Antibody mutations against an anaerobic ribonucleoside-triphosphate reductase-activating protein

The target sequence, from Bacillota: MRYAQIRKTDISNGTGIRTSLFVQGCTRKCKGCFNPETWDFEGGHEWNEQAEEEFLTLTAGEHIAGATILGGEPMEPENRRPVRELLRKLKERCPEKNIWMYSSYLFEEIMEFDPKVLQYLDVLVDGPFVEEKKDLNLRFRGSSNQRIIDVKASLESKTVILLEV

The starting antibody Fv: VH: QVQLQQSGPRLVRPSQTLSLTCAISGDSLSSGDVVLSWIRQSPSRGLEWLGRTFLYFPEFNDYAVSVKSRITVNPDTSRNQFTLQLNSVTPEDTALYYCARNEGKVMGNLLQYWGQGTLVTVSS VL: QSALTQPASVSGSPGQSITISCTGTSSYVGYFFYATWYQQHPDKAPKVLLYYTSSRPSGVSSRFSGSKSGNTASLTISGLQAEDQADYHCSSNDSDDRPVFGGGTKLTVL

A model of the two together, with the target as the first chain:
Amino acid sequence: MRYAQIRKTDISNGTGIRTSLFVQGCTRKCKGCFNPETWDFEGGHEWNEQAEEEFLTLTAGEHIAGATILGGEPMEPENRRPVRELLRKLKERCPEKNIWMYSSYLFEEIMEFDPKVLQYLDVLVDGPFVEEKKDLNLRFRGSSNQRIIDVKASLESKTVILLEV
Amino acid sequence: QVQLQQSGPRLVRPSQTLSLTCAISGDSLSSGDVVLSWIRQSPSRGLEWLGRTFLYFPEFNDYAVSVKSRITVNPDTSRNQFTLQLNSVTPEDTALYYCARNEGKVMGNLLQYWGQGTLVTVSS
Amino acid sequence: QSALTQPASVSGSPGQSITISCTGTSSYVGYFFYATWYQQHPDKAPKVLLYYTSSRPSGVSSRFSGSKSGNTASLTISGLQAEDQADYHCSSNDSDDRPVFGGGTKLTVL
Repeated sequence: MRYAQIRKTDISNGTGIRTSLFVQGCTRKCKGCFNPETWDFEGGHEWNEQAEEEFLTLTAGEHIAGATILGGEPMEPENRRPVRELLRKLKERCPEKNIWMYSSYLFEEIMEFDPKVLQYLDVLVDGPFVEEKKDLNLRFRGSSNQRIIDVKASLESKTVILLEV
Repeated sequence: QVQLQQSGPRLVRPSQTLSLTCAISGDSLSSGDVVLSWIRQSPSRGLEWLGRTFLYFPEFNDYAVSVKSRITVNPDTSRNQFTLQLNSVTPEDTALYYCARNEGKVMGNLLQYWGQGTLVTVSS
Repeated sequence: QSALTQPASVSGSPGQSITISCTGTSSYVGYFFYATWYQQHPDKAPKVLLYYTSSRPSGVSSRFSGSKSGNTASLTISGLQAEDQADYHCSSNDSDDRPVFGGGTKLTVL
């Protein structure tokens, strides 16, 4: 896996002040994407033990509310295992921190191909960016088709439960 | 509606400390998604971002490399204000100083609300 | 030296379209290049025209549009009007998400 950036004090991609990881790689390439620089699987920097330790240490900071995984597509096949391992370590080392993930895959699709990822998440923002539905007044979403999902409540009820933000 | 009102001296002598205050009205500063900045403008350098505060989280305060040894930005949430202190000023610090508020729901650096500006002259 | 390069001045006649460029260098800008454009009339504070390269805040005329290609953003003003005479500043972020500004562009209308 490769990544574009670790953002240390992100206030744009989830509630509170967050540590955000922007992964590389995206095959969907949505029209009008905010992050086209992340489409290239060969771009950015190598995700390794040093980068992972940096991310975990930053997220453990006293006033950091949690971590956000986004960028390109965290659920690309090439990214799934490194992302899942990071989420596991976040839950172990930072159990009081909440975890957000953005994905163009729907909750229902992720439930079918990688349900264990959902067990580590507090919030999933799902759905592709759709330029025709762009609304920049939306909090933490680029287009109105995207959903902000309370993952734990959705898993328990076996239906998608939206989070009010 | 959000408004930023600046106050402070217009003349400062070389080697002294420049101190400016920005008062915010029309919104609460209690949200964790509000970032407050100081910017200055001169004919030779244009707009120059100086530093920012994340309000209740001073460990995240961040400063431009060019001034980081001399600058402090301090929030005063009880008065809905924040301050700039720039130590050891020289005539090169003569500029029009602005305070601004970053809109936290937008990715990138969006300075949506600006103060009226304070022209500060550094001269003996 | 500015982290973002803009032309010092541009000019146009009423009714024309003009374009102002803003080019970031890889040594000064972050991995993502999001351009924010500010308009500044004489003796006034800057005002947001565009953010995220092409997004307009409520109340900004659709005559203002933006695009990017690589590390170059463009502001286009169509149907040029006398009140468009102002300074135009581009902004983005460095690799640590600190704001950076271009040198500014003075637009003269006729």

The site on this activating protein offers nonpolar patches around Ile11/Ile17 and Ala4/Phe22, along with charged Arg7, Glu37 and Arg139. Antibody residues are marked HC (heavy chain) or LC (light chain) and numbered sequentially along each chain; unmarked residues are the target's. All structures are computer models, and binding effects are predicted from them, not measured.

What happens with LC Y31G and LC D97N together? LC Tyr31 lies against Ala4, Gln24, Glu37 and Gly44, hydrogen bonding to Gln24 and the Glu37 backbone, while LC Asp97 forms a salt bridge with Arg7. Predicted affinity decreases sharply, so the starting design remains the current lead. The variant cannot be placed reliably; losing the ring, the charge or both may be responsible.

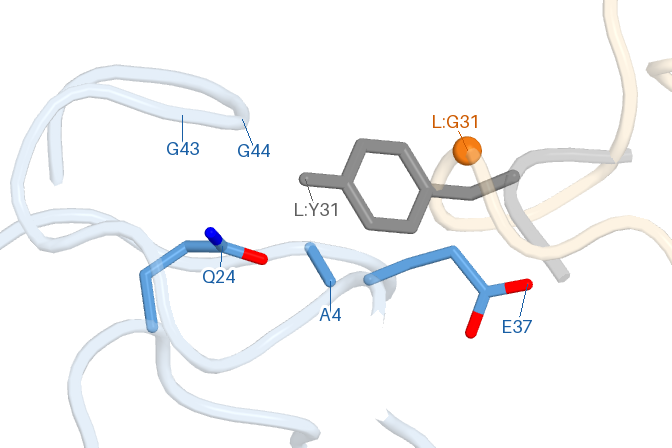
LC Y31G is overlaid on the earlier pose near Ala4, Gln24 and Glu37, with the old side chain gray, the new orange and target residues blue. In every panel, a dashed line is a polar contact in that particular model; some don't hold up in repeat predictions, and the text doesn't count them.

What does LC D97E do? It lengthens the acid paired with Arg7. Predicted binding is about the same, and the mutation is not kept. Glutamate preserves the salt bridge and hydrogen bonds to Gln5, so this pose seems to accommodate it.

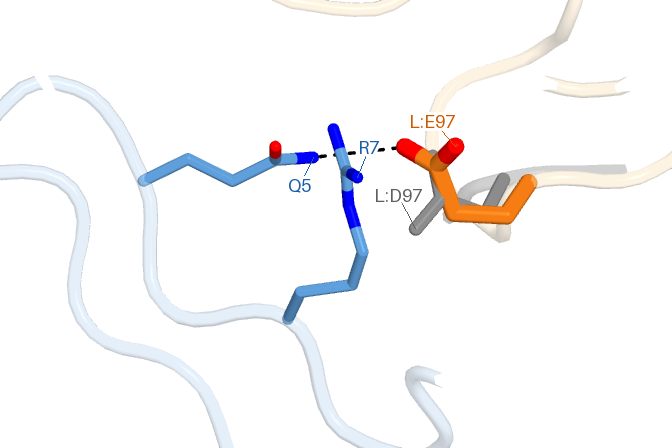
LC D97E is shown with Gln5 and Arg7.

How does LC F32I fare? In CDR-L1, LC Phe32 touches Ala4, Phe22, Asn35, Glu37 and Thr38. The variant is a better predicted binder and becomes the current lead. Isoleucine rests against Ala4, Gln5, Phe22 and Thr38, and its backbone hydrogen bonds to Gln5. The smaller side chain may seat the loop better, although the pose shifts and LC Tyr31 and LC Tyr34 give up hydrogen bonds.

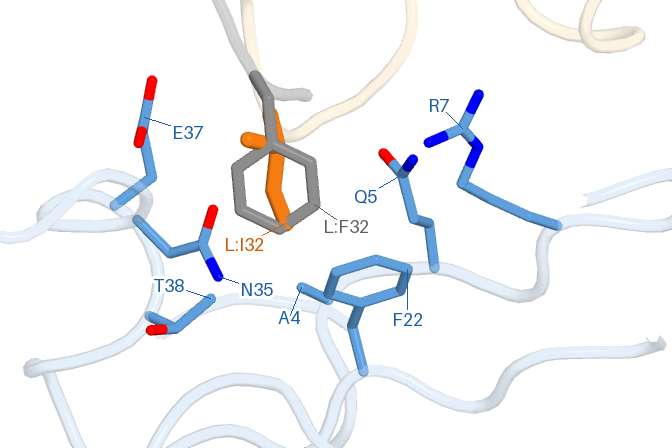
LC F32I is shown with Ala4, Gln5, Phe22 and Thr38.

What about LC D97Y? This CDR-L3 aspartate leans on Arg7 and pairs with its charge. The result is a large predicted loss, and aspartate stays. No dependable pose emerges; the bulky ring may not fit here.

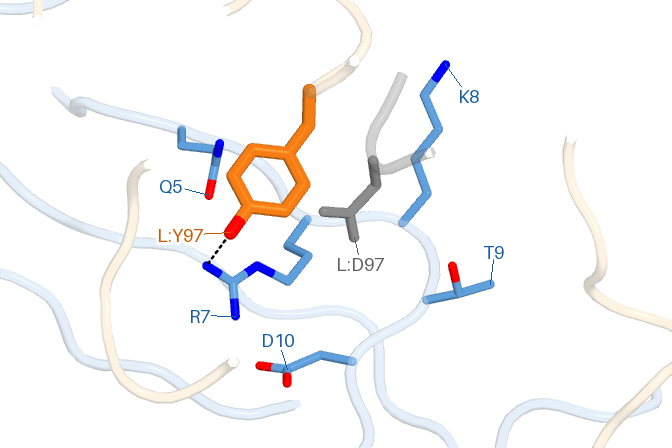
LC D97Y is shown with Arg7, Lys8 and Thr9.

What follows from HC F60H? In CDR-H2, HC Phe60 rests against His63. Predicted affinity hardly changes, and phenylalanine is retained. Histidine touches Glu62 and His63 and hydrogen bonds to the latter, perhaps trading nonpolar contact for polar contact of similar value.

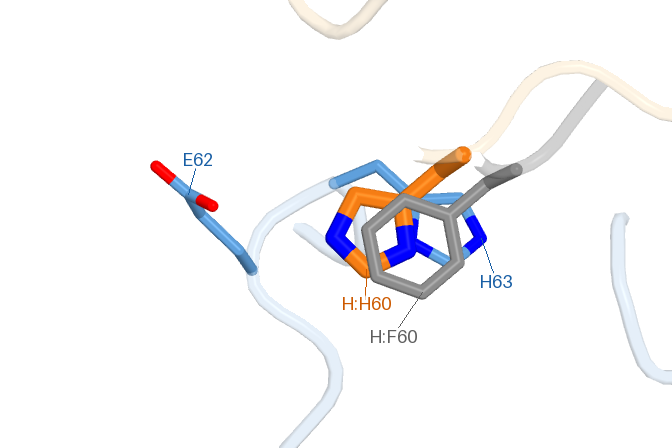
HC F60H is shown with Glu62 and His63.

How do HC E103Q and LC R56Y act together? HC Glu103, in CDR-H3, has no stable target contact, and LC Arg56, in CDR-L2, only grazes Leu136. The pair is predicted to strengthen binding, and both are carried forward. Neither new residue contacts the target steadily, but the pose moves and HC Tyr56 meets Gly16. The effect appears indirect and cannot be assigned to either mutation.

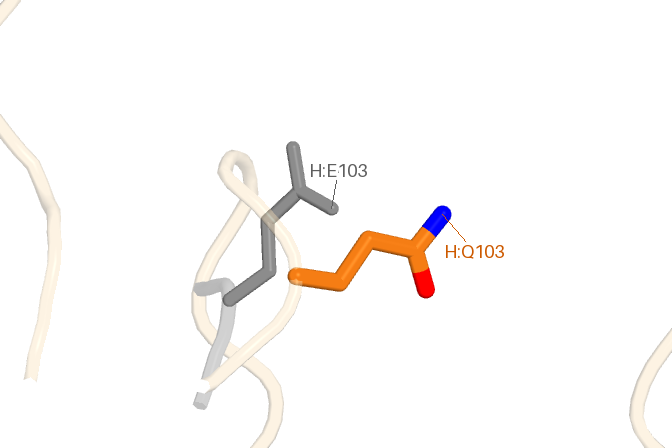
HC E103Q is shown with the old binder overlaid on the new pose and no target residue near enough to draw.

What is the effect of HC K105G? This CDR-H3 lysine lies against Arg139. Predicted affinity increases, making this variant the current lead. Glycine only brushes Ile11, Ser12, Arg139 and Phe140, while HC Val106 gains contact with Phe140 and Arg141, and LC Tyr51 leaves Leu136. Removing a long, positive side chain beside arginine probably eases repulsion and lets the loop settle.

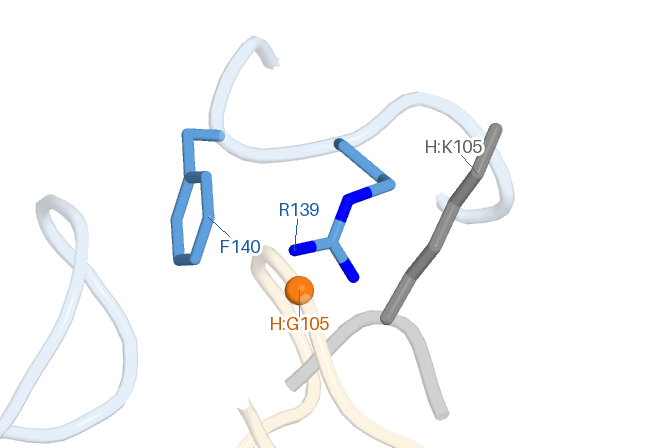
HC K105G is shown with Arg139 and Phe140, the old binder overlaid on the new pose.

What comes of HC F60Q with LC Y34H? HC Phe60 touches His63, while LC Tyr34 touches the target's Phe34 and hydrogen bonds to Asn35. This much poorer predicted binder is set aside. Both replacements keep those contacts, and histidine adds a bond to the Phe34 backbone. However, HC Phe54 loses Ile11, and HC Tyr56 loses Gly16 and Ile17. Looser CDR-H2 packing may be the cost, though neither mutation can be singled out.

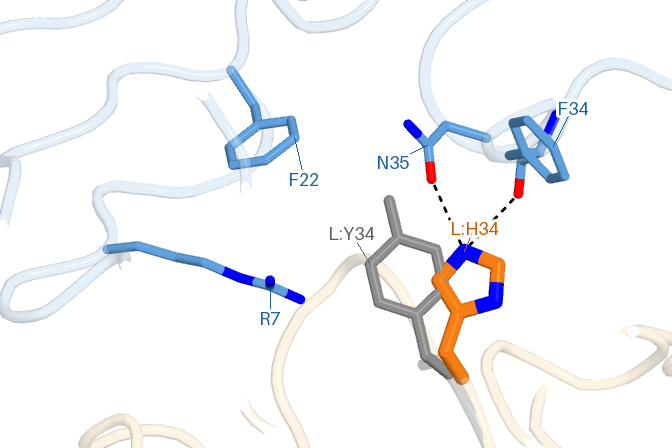
LC Y34H is shown with the target's Phe22, Phe34 and Asn35.

What if HC D33Q accompanies HC F54I? HC Asp33, in CDR-H1, forms a salt bridge with Arg139, and HC Phe54 covers Thr9, Ile11 and Ile17. The pair is predicted to weaken binding and is dropped. Glutamine scarcely reaches Arg139, isoleucine misses Thr9, and HC Tyr56 and HC Phe57 shed contacts. Lost charge pairing, reduced packing or both could account for this.

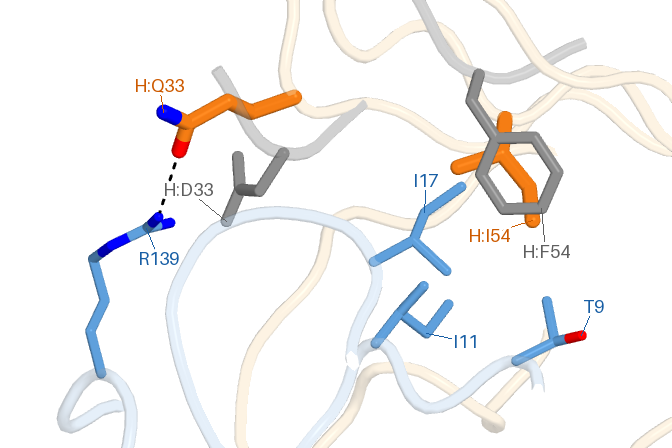
HC F54I and HC D33Q are shown with Thr9, Ile11, Ile17 and Arg139.

How does HC F60L compare? It replaces the ring against His63 with a branched aliphatic group. Predicted affinity decreases steeply, and the current lead stands. Leucine still touches His63, but HC Phe54 again loses Ile11 and HC Tyr56 loses Gly16 and Ile17, suggesting a disturbance across the loop.

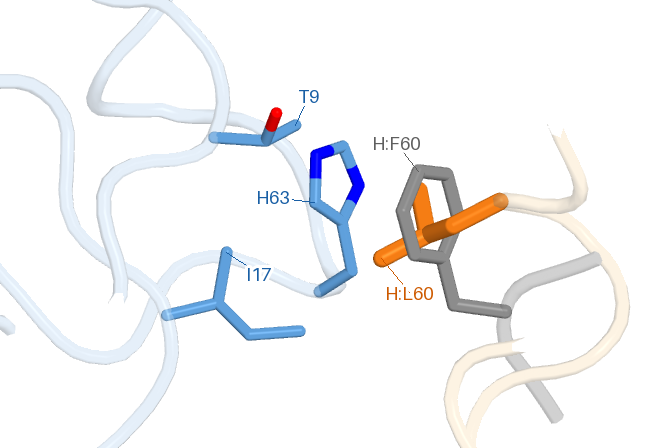
HC F60L is shown with Thr9, Ile17 and His63.

What does the reversion LC I32F do? LC Ile32 now contacts Ala4, Gln5, Phe22, Asn35, Glu37 and Thr38, with its backbone bonded to Gln5. A large predicted loss follows, so isoleucine stays. Phenylalanine touches the same residues but lacks that bond, the same CDR-H2 contacts vanish, and HC Glu59 approaches the like-charged Glu62. The ring may alter how the whole antibody sits.

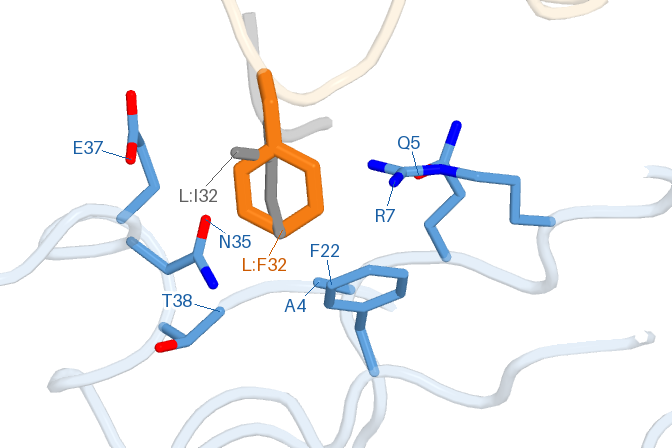
LC I32F is shown with Ala4, Gln5, Phe22 and Thr38.

How does LC D97E behave in the current lead? LC Asp97 now touches Arg7 and Thr9, forms the Arg7 salt bridge and hydrogen bonds to the Lys8 and Thr9 backbone. The mutation is predicted to weaken binding greatly and is discarded. Glutamate keeps the backbone bonds but loses the bridge, and CDR-H2 packing loosens. The extra length tolerated earlier seems not to fit this pose.

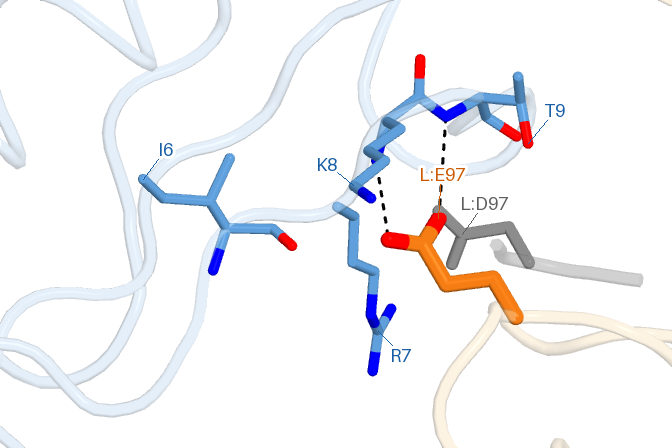
LC D97E is shown with Arg7, Lys8 and Thr9.

What results from HC F60V plus LC D97N? HC Phe60 meets His63, and LC Asp97 engages Arg7, Lys8 and Thr9. Predicted binding is essentially unchanged, and neither is adopted. Valine touches Ile17 and His63; asparagine keeps Arg7 contact and the Thr9 backbone bond, without a salt bridge. New backbone bonds from HC Gly104 to Arg139 and HC Gly105 to Ile11 may offset the losses.

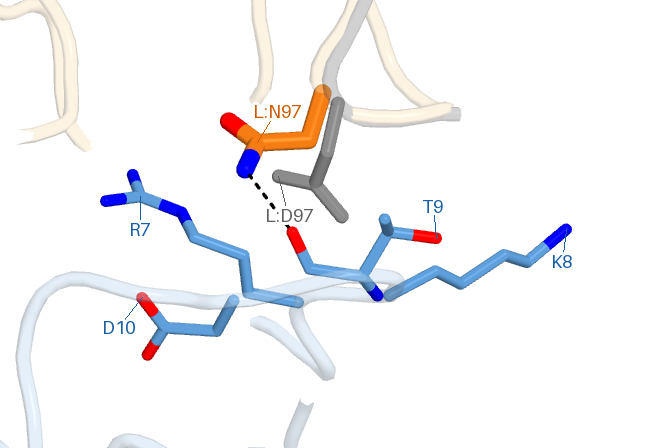
LC D97N is shown with Arg7, Lys8, Thr9 and Asp10.

What does HC G108M change? The backbone of this CDR-H3 glycine hydrogen bonds to Ser12. The variant is a far poorer predicted binder and is not kept. Methionine reaches Ile11, but the Ser12 bond disappears, and HC Phe54 and HC Tyr56 lose contacts. The loop probably depends on glycine's small size or flexibility.

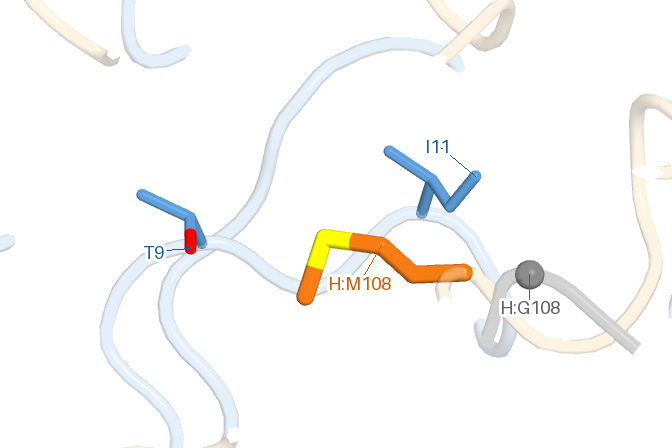
HC G108M is shown with Thr9 and Ile11, the old binder overlaid on the new pose.

Which design comes out best? It carries LC F32I, LC R56Y, HC E103Q and HC K105G, has a confidently modelled interface, and is a far better predicted binder than the start.

Its sequence: VH: QVQLQQSGPRLVRPSQTLSLTCAISGDSLSSGDVVLSWIRQSPSRGLEWLGRTFLYFPEFNDYAVSVKSRITVNPDTSRNQFTLQLNSVTPEDTALYYCARNQGGVMGNLLQYWGQGTLVTVSS VL: QSALTQPASVSGSPGQSITISCTGTSSYVGYIFYATWYQQHPDKAPKVLLYYTSSYPSGVSSRFSGSKSGNTASLTISGLQAEDQADYHCSSNDSDDRPVFGGGTKLTVL

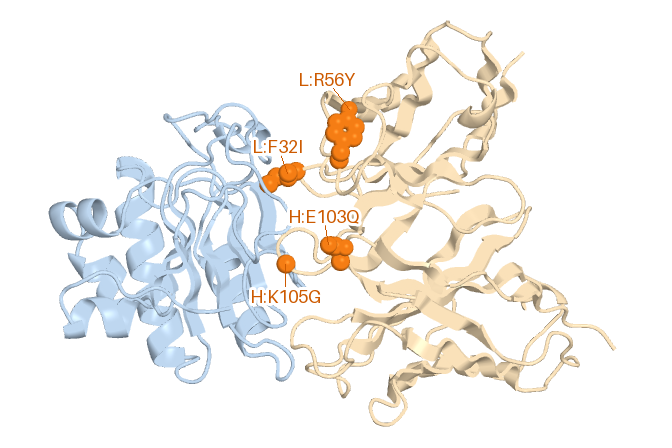
The final complex shows the target in pale blue, the binder in pale orange and the changed side chains as orange spheres.

What does this target want from a binder? The predictions favor isoleucine over phenylalanine at LC 32, beside Ala4 and Phe22, with LC Tyr31 retained next door. LC 97 suits a short polar residue: aspartate fits, asparagine is tolerated alongside HC F60V, and longer side chains are risky. In CDR-H3, they favor glycine at HC 105, near Arg139, and at HC 108, near Ser12. HC Gln103 and LC Tyr56 are supported only as a pair.

The predictions also favor keeping HC Asp33 against Arg139 together with the aromatic HC Phe54 and HC Tyr56 over the Ile11/Ile17 patch. HC 60 accepts phenylalanine or, in an earlier lead, histidine; the contacts do not fully explain why leucine does poorly while valine passes in combination. Above all, avoid mutations that loosen CDR-H2 packing, a recurring feature of the predicted losses even when the mutated residue keeps its own contacts.